# Mutating a nanobody against an aminoglycoside phosphotransferase domain

The target was an aminoglycoside phosphotransferase domain-containing protein from Bacillaceae.

Target sequence: MEHKLVIGVGSTAQVIIFSPTEVAKLFHDHISDDFIEHEYTIHKNIIQSGLPVPEVRWGKPIPGKRALIYKKVEGLTLTSILESQPQKALHFLKKMATLQTIVHEKKLSALPSQFDVLKQKIMSVKELNVDDKKRINKRLEELPKSNCLCHGDFHPDNILITKNEAVIIDWCDATSGNRMADLARTLLILRYGGLQDRTSFLNFRTTLYSRKLLAMYYRKSYTRHYQLSSKELESWMVPIAAARLSENLPDVEKKLLLSIIQKGLIRN

Starting nanobody: QLQLVESGGGLVQAGGSLRLSCTASGSTVGMGWFRQGPGKEREFVAYIKLRFGRIYYADSVKGRFTISRDNAKNTLYLQMNSLKSEDTAVYYCAALSVNDERNLVWGKGTRVTVSS

Predicted structure:
Amino acid sequence: MEHKLVIGVGSTAQVIIFSPTEVAKLFHDHISDDFIEHEYTIHKNIIQSGLPVPEVRWGKPIPGKRALIYKKVEGLTLTSILESQPQKALHFLKKMATLQTIVHEKKLSALPSQFDVLKQKIMSVKELNVDDKKRINKRLEELPKSNCLCHGDFHPDNILITKNEAVIIDWCDATSGNRMADLARTLLILRYGGLQDRTSFLNFRTTLYSRKLLAMYYRKSYTRHYQLSSKELESWMVPIAAARLSENLPDVEKKLLLSIIQKGLIRN
Amino acid sequence: QLQLVESGGGLVQAGGSLRLSCTASGSTVGMGWFRQGPGKEREFVAYIKLRFGRIYYADSVKGRFTISRDNAKNTLYLQMNSLKSEDTAVYYCAALSVNDERNLVWGKGTRVTVSS
Repeated sequence: MEHKLVIGVGSTAQVIIFSPTEVAKLFHDHISDDFIEHEYTIHKNIIQSGLPVPEVRWGKPIPGKRALIYKKVEGLTLTSILESQPQKALHFLKKMATLQTIVHEKKLSALPSQFDVLKQKIMSVKELNVDDKKRINKRLEELPKSNCLCHGDFHPDNILITKNEAVIIDWCDATSGNRMADLARTLLILRYGGLQDRTSFLNFRTTLYSRKLLAMYYRKSYTRHYQLSSKELESWMVPIAAARLSENLPDVEKKLLLSIIQKGLIRN
Repeated sequence: QLQLVESGGGLVQAGGSLRLSCTASGSTVGMGWFRQGPGKEREFVAYIKLRFGRIYYADSVKGRFTISRDNAKNTLYLQMNSLKSEDTAVYYCAALSVNDERNLVWGKGTRVTVSS
């Protein structure tokens, strides 16, 4: 008996239960074959690194639908744990930060350039004029290059918790680059990601405060394993906030990111 | 059990607008809209990941539809502008519960009819 139960939706695909031990990632029709091949290839490379990621294989669970088959990971996203088990939240955020440092210690071949990806994203931003995009890309060009494995979208939705262990999913945005860009993106998402309209002023202020503390704790946890300067990390905030703006985000988050960018451009 | 209640469907002329609502009875990690037109399979419309979220739209609705959420009311909205006859469908709210991410939970749907 075939079960076609949807357990997730993302920008490129929906995820269904395929069997007791496997899930199928069913790609939306507009996603190119090259994109799917790229995800498979990247994920196979990540498996070889020894990182905690699910196994992947080709498969065709539904006629006429393109898919990748992943081993099913029994657990909740860290996002779910933050919402439903706040007493465990700091423990798992610390584990996530430690895991990100381990990711950044890996160096893999045949990954897209982080610099090229960021430059392209910044140039595509509709909310910034051409001169500001050029200024931001010039700052990006002056930042240190590196060859660390960067997940590209490392945040609680992409961390599954199983038996007090963490598994990293959704590697399609992985790049070779500077770990500070990857950390800056994680911090911006923890602080501002998904913030919505229609929150009362007091509730909104309380939410901002709690998100600030969450991001500060994460950064502190990361620096236990990799010493960084505030100046080094801060230099990445404007380019990374600009790249984040190229994505489909809630209006409140966009306004906060624009504020970061505009303040950063004035200071330099 | 997580329950989803949709509202806001109805009859509208082409070029018009409608706003759909979906209220969830419990905490979710993501919510979205799907639709099923006459004689067609259920298709993706829009989705939002709620705490750290990105928004995604199907190509057929980009620029015309806007998904948003009121966290205080635990309510998801779909603002549909510049409606076309092809948008005629039953619209379903879908969500993943914070306690059980095994399956999307579905609402009963709300009908949208776009007349030419």

The modelled site spanned the target's N-terminal region around V9, a helix bearing T79, S80 and E83, a largely hydrophobic pocket including L82, P156, I189 and L190, and the E247 to P250 loop. Numbering is sequential along each chain, with no antibody scheme applied.

All structures and outcomes came from computer prediction; nothing was measured in a lab. Each mutant was compared with its parent, the best design up to that point.

## G53A

G53A brought a large predicted loss. The binder's G53 had only grazed the target, near G193, G194 and P250, and with alanine the nanobody could no longer be placed reliably. There may have been no room for a methyl group, or the loop may have needed glycine's backbone flexibility.

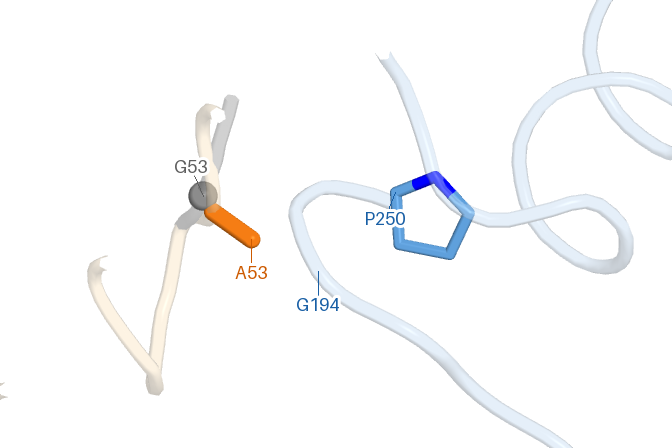
G53A beside target G194 and P250, with the old side chain in gray, the new one in orange and target residues in blue. The close-ups each come from a single predicted structure, whose polar contacts are dashed; the description keeps to bonds found in a majority of the models.

## E101Q

E101Q was predicted to be tolerated, with no real change, so the parent stayed. Like glutamate, glutamine lay against target L76 and hydrogen-bonded to S80 and the T77 backbone, though a second bond to T77 disappeared. The negative charge seemed dispensable.

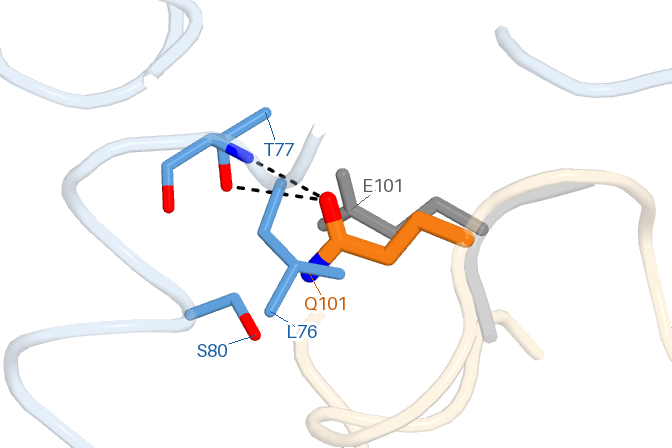
E101Q with target L76, T77 and S80.

## L50N

The modelled interaction got weaker with L50N. Leucine had merely brushed target G194, and the mutant yielded no dependable binding arrangement, so the contacts left the loss unexplained.

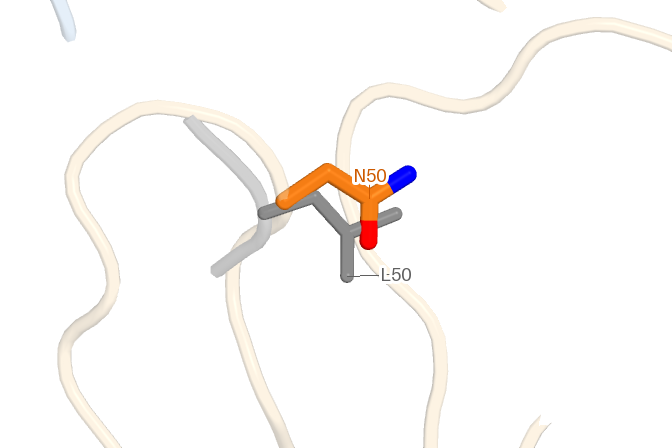
L50N, with no target residue near enough to be drawn.

## R51M

R51M came out level in the prediction and was not kept. Methionine gave up arginine's salt bridge to target E83, but also removed a positive charge near target R211 and added contact with L82. These effects may have cancelled.

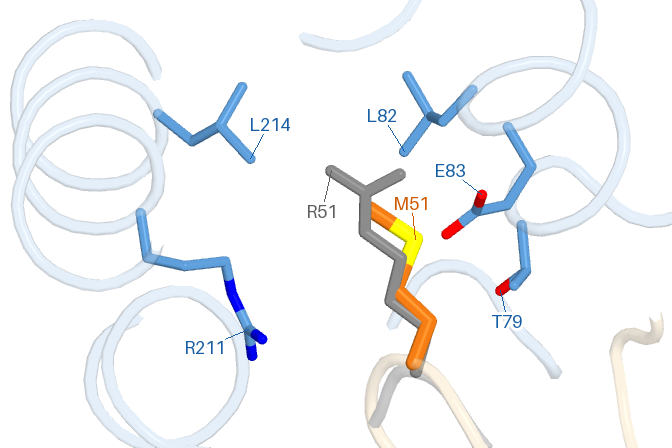
R51M among target T79, L82, E83, R211 and L214.

## G53I and E101F

Together, G53I and E101F were predicted to be severely damaging. No reliable complex emerged. Phenylalanine could not supply glutamate's hydrogen bonds to target T77 and S80, and G53A had already suggested that the glycine was hard to replace, but this mutant could not separate the two effects.

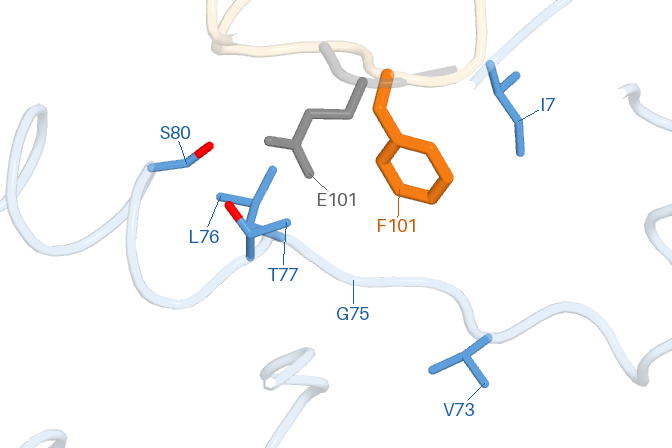
E101F from the double mutant, with target I7, V73, G75, L76, T77 and S80.

## I55L

Predicted affinity rose with I55L, and this mutant became the parent. Both residues made a backbone-to-backbone hydrogen bond with target N248 and rested against N248, L249 and P250. The unchanged contacts offered no explanation, although moving the side chain's branch point may have eased the fit.

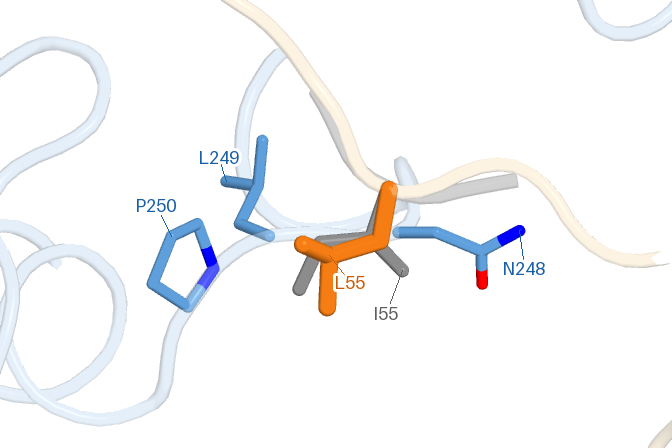
I55L against target N248, L249 and P250.

## L104F

L104F gave a predicted gain and was carried forward with I55L. Phenylalanine kept contact with target V6 but lost leucine's backbone hydrogen bond to it. Elsewhere, binder L50 met target E83, while binder R51 shifted its packing from E83 to L82 and moved away from target R211. The benefit could have come from the larger hydrophobic side chain or from that rearrangement.

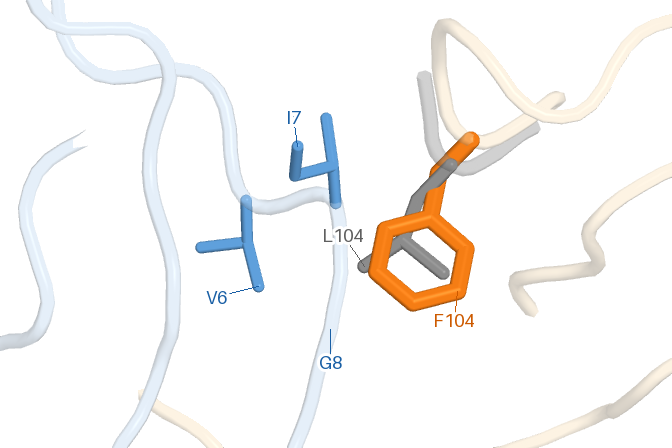
L104F beside target V6, I7 and G8.

## L55F

L55F came out behind in the prediction. The ring preserved leucine's contacts with target N248, L249 and P250, but binder L50 lost target E83, and binder R51 returned to the vicinity of target R211. Extra bulk at 55 may have disturbed the rest of the binder loop.

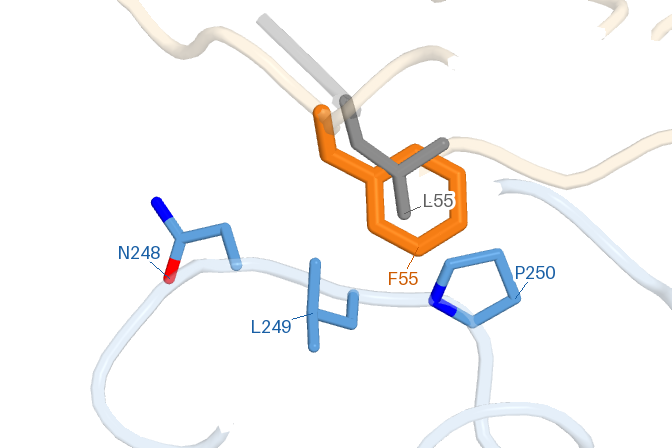
L55F with target N248, L249 and P250.

## E101Y

With E101Y, predicted affinity fell. Tyrosine still touched target L76, but traded both hydrogen bonds to T77 for contact with G75 and a bond to its backbone. Since the tolerated glutamine had retained the T77 backbone bond, that link may have been the one that mattered.

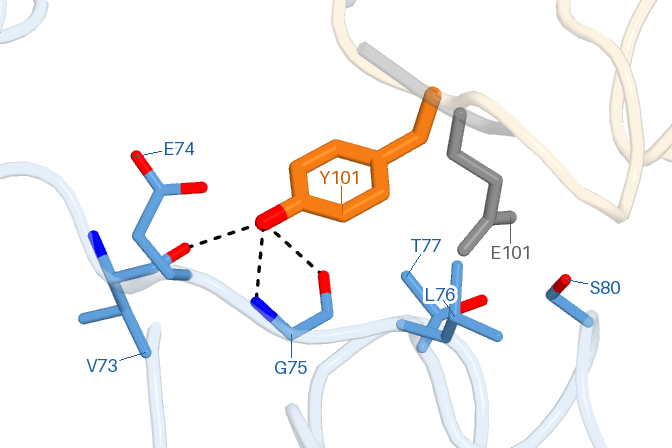
E101Y alongside target V73 through T77 and S80.

## R51N

R51N left the modelled interaction about as strong as before, and the parent was retained. Asparagine replaced the salt bridge to target E83 with a hydrogen bond and bonded to R211 through its backbone. Its packing against T79 and L82 was gone, as was binder L50's contact with E83, in an apparently even trade.

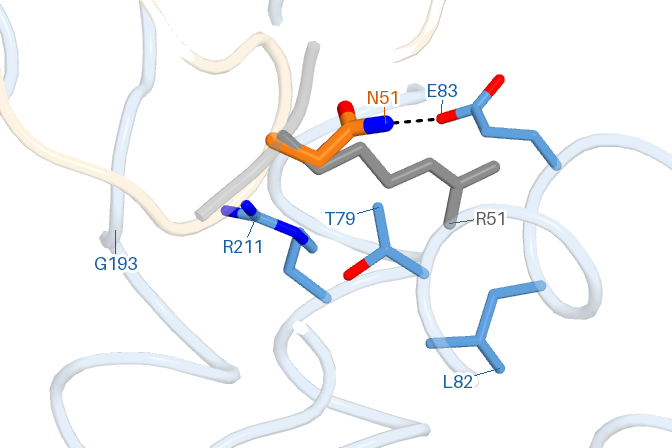
R51N near target T79, L82, E83, G193 and R211.

## K49R and R51N

Pairing K49R with R51N was predicted to be advantageous, and both entered the parent. Lysine had scarcely reached target D157, whereas arginine formed a salt bridge with it. N51 gave up the E83 salt bridge and hydrogen-bonded to target R211, and the backbone of binder F52 gained bonds to target G193 and R244. Because R51N alone had been neutral on the same parent, K49R probably drove the gain, though it may have needed the asparagine.

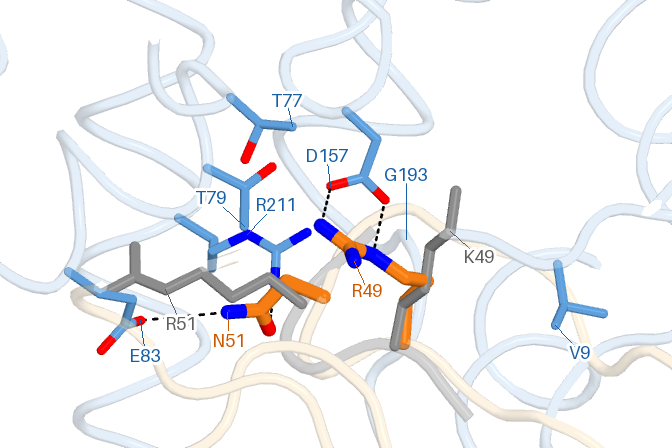
K49R and R51N with target residues including E83, D157, G193 and R211.

## V98Y

V98Y produced a predicted loss. Valine had nestled against target E83 and S84, with its backbone hydrogen-bonded to S80. Tyrosine touched S80 and E83 but lost that bond and the S84 contact, and binder V29 and L50 also lost contacts with this helix. The ring was probably too large for the spot.

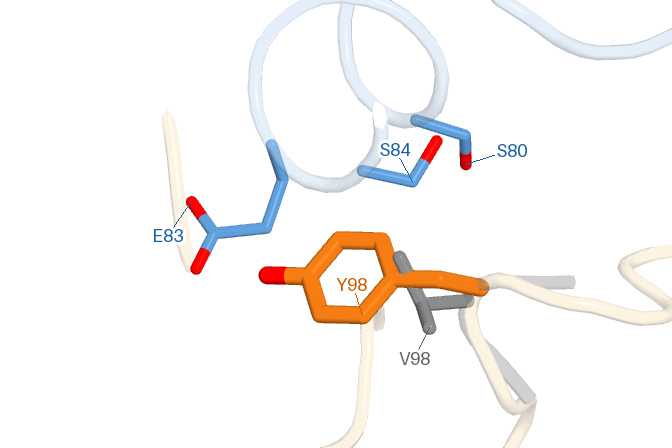
V98Y at target S80, E83 and S84.

## L50F and L55I

The combination of L50F and L55I weakened the modelled interaction. F50 lost leucine's contact with target E83 and found no stable replacement, while I55 kept the usual loop contacts. Hydrogen bonds from the binder to target Q196, R211 and R244 also vanished. L55I undid an earlier gain, so either mutation, or both, could have been responsible.

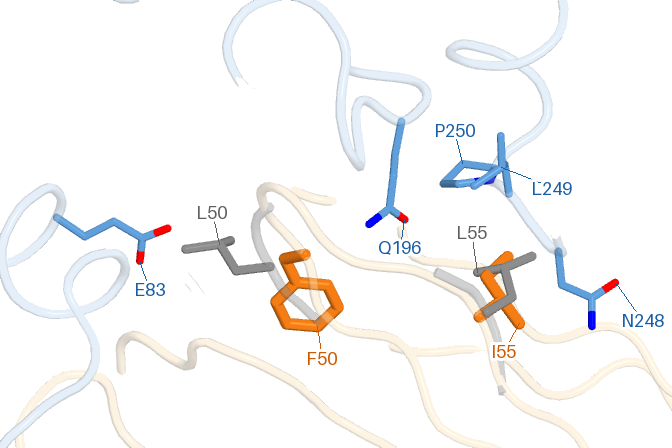
L50F and L55I with target E83, Q196, N248, L249 and P250.

## N51L

N51L was predicted to be damaging. Leucine leaned on target T79 in place of the hydrogen bond to R211, and binder F52 lost its backbone bonds to target G193 and R244. Methionine had been tolerated here in the starting design, so the preference for asparagine may have depended on side-chain shape or on the mutations added since.

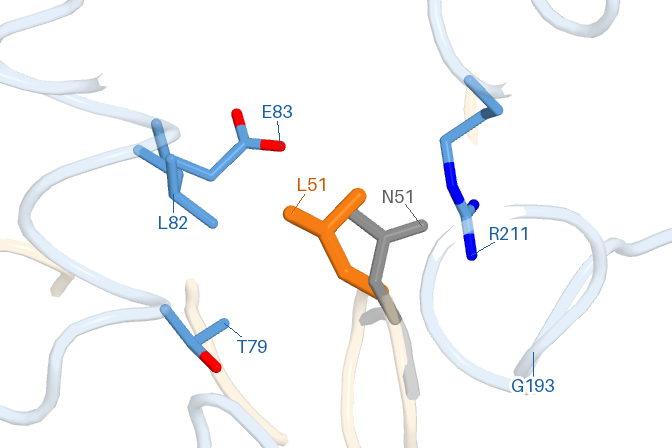
N51L amid target T79, L82, E83, G193 and R211.

## The final design

The best design carried K49R, R51N, I55L and L104F. It came out far ahead of the start in the prediction, with a confidently modelled interface.

Final nanobody: QLQLVESGGGLVQAGGSLRLSCTASGSTVGMGWFRQGPGKEREFVAYIRLNFGRLYYADSVKGRFTISRDNAKNTLYLQMNSLKSEDTAVYYCAALSVNDERNFVWGKGTRVTVSS

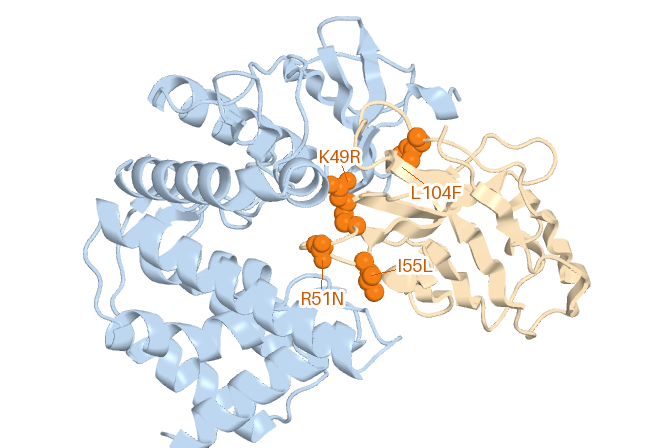
The final complex, with the target in pale blue, the binder in pale orange and the mutated side chains as orange spheres.

## What this target wants

The predictions favored an interface centred on binder residues 49 to 55. F52 occupied the hydrophobic pocket and R54 formed salt bridges with target D153 and E247, although neither was tested by mutation. Around them, the preferred choices were arginine at 49 to reach target D157, paired with asparagine at 51 to bond with R211, plus leucine at 50, glycine at 53, and leucine at 55 against the target's N248 to P250 stretch.

Beyond that loop, the models favored compact valine at 98 on the target helix, glutamate or glutamine at 101 to bond with target T77, and phenylalanine at 104 on the hydrophobic patch of target V6, I7 and V9. They argued against any side chain at 53, asparagine at 50, leucine at 51 in the final loop, and aromatic rings at 55, 98 or 101.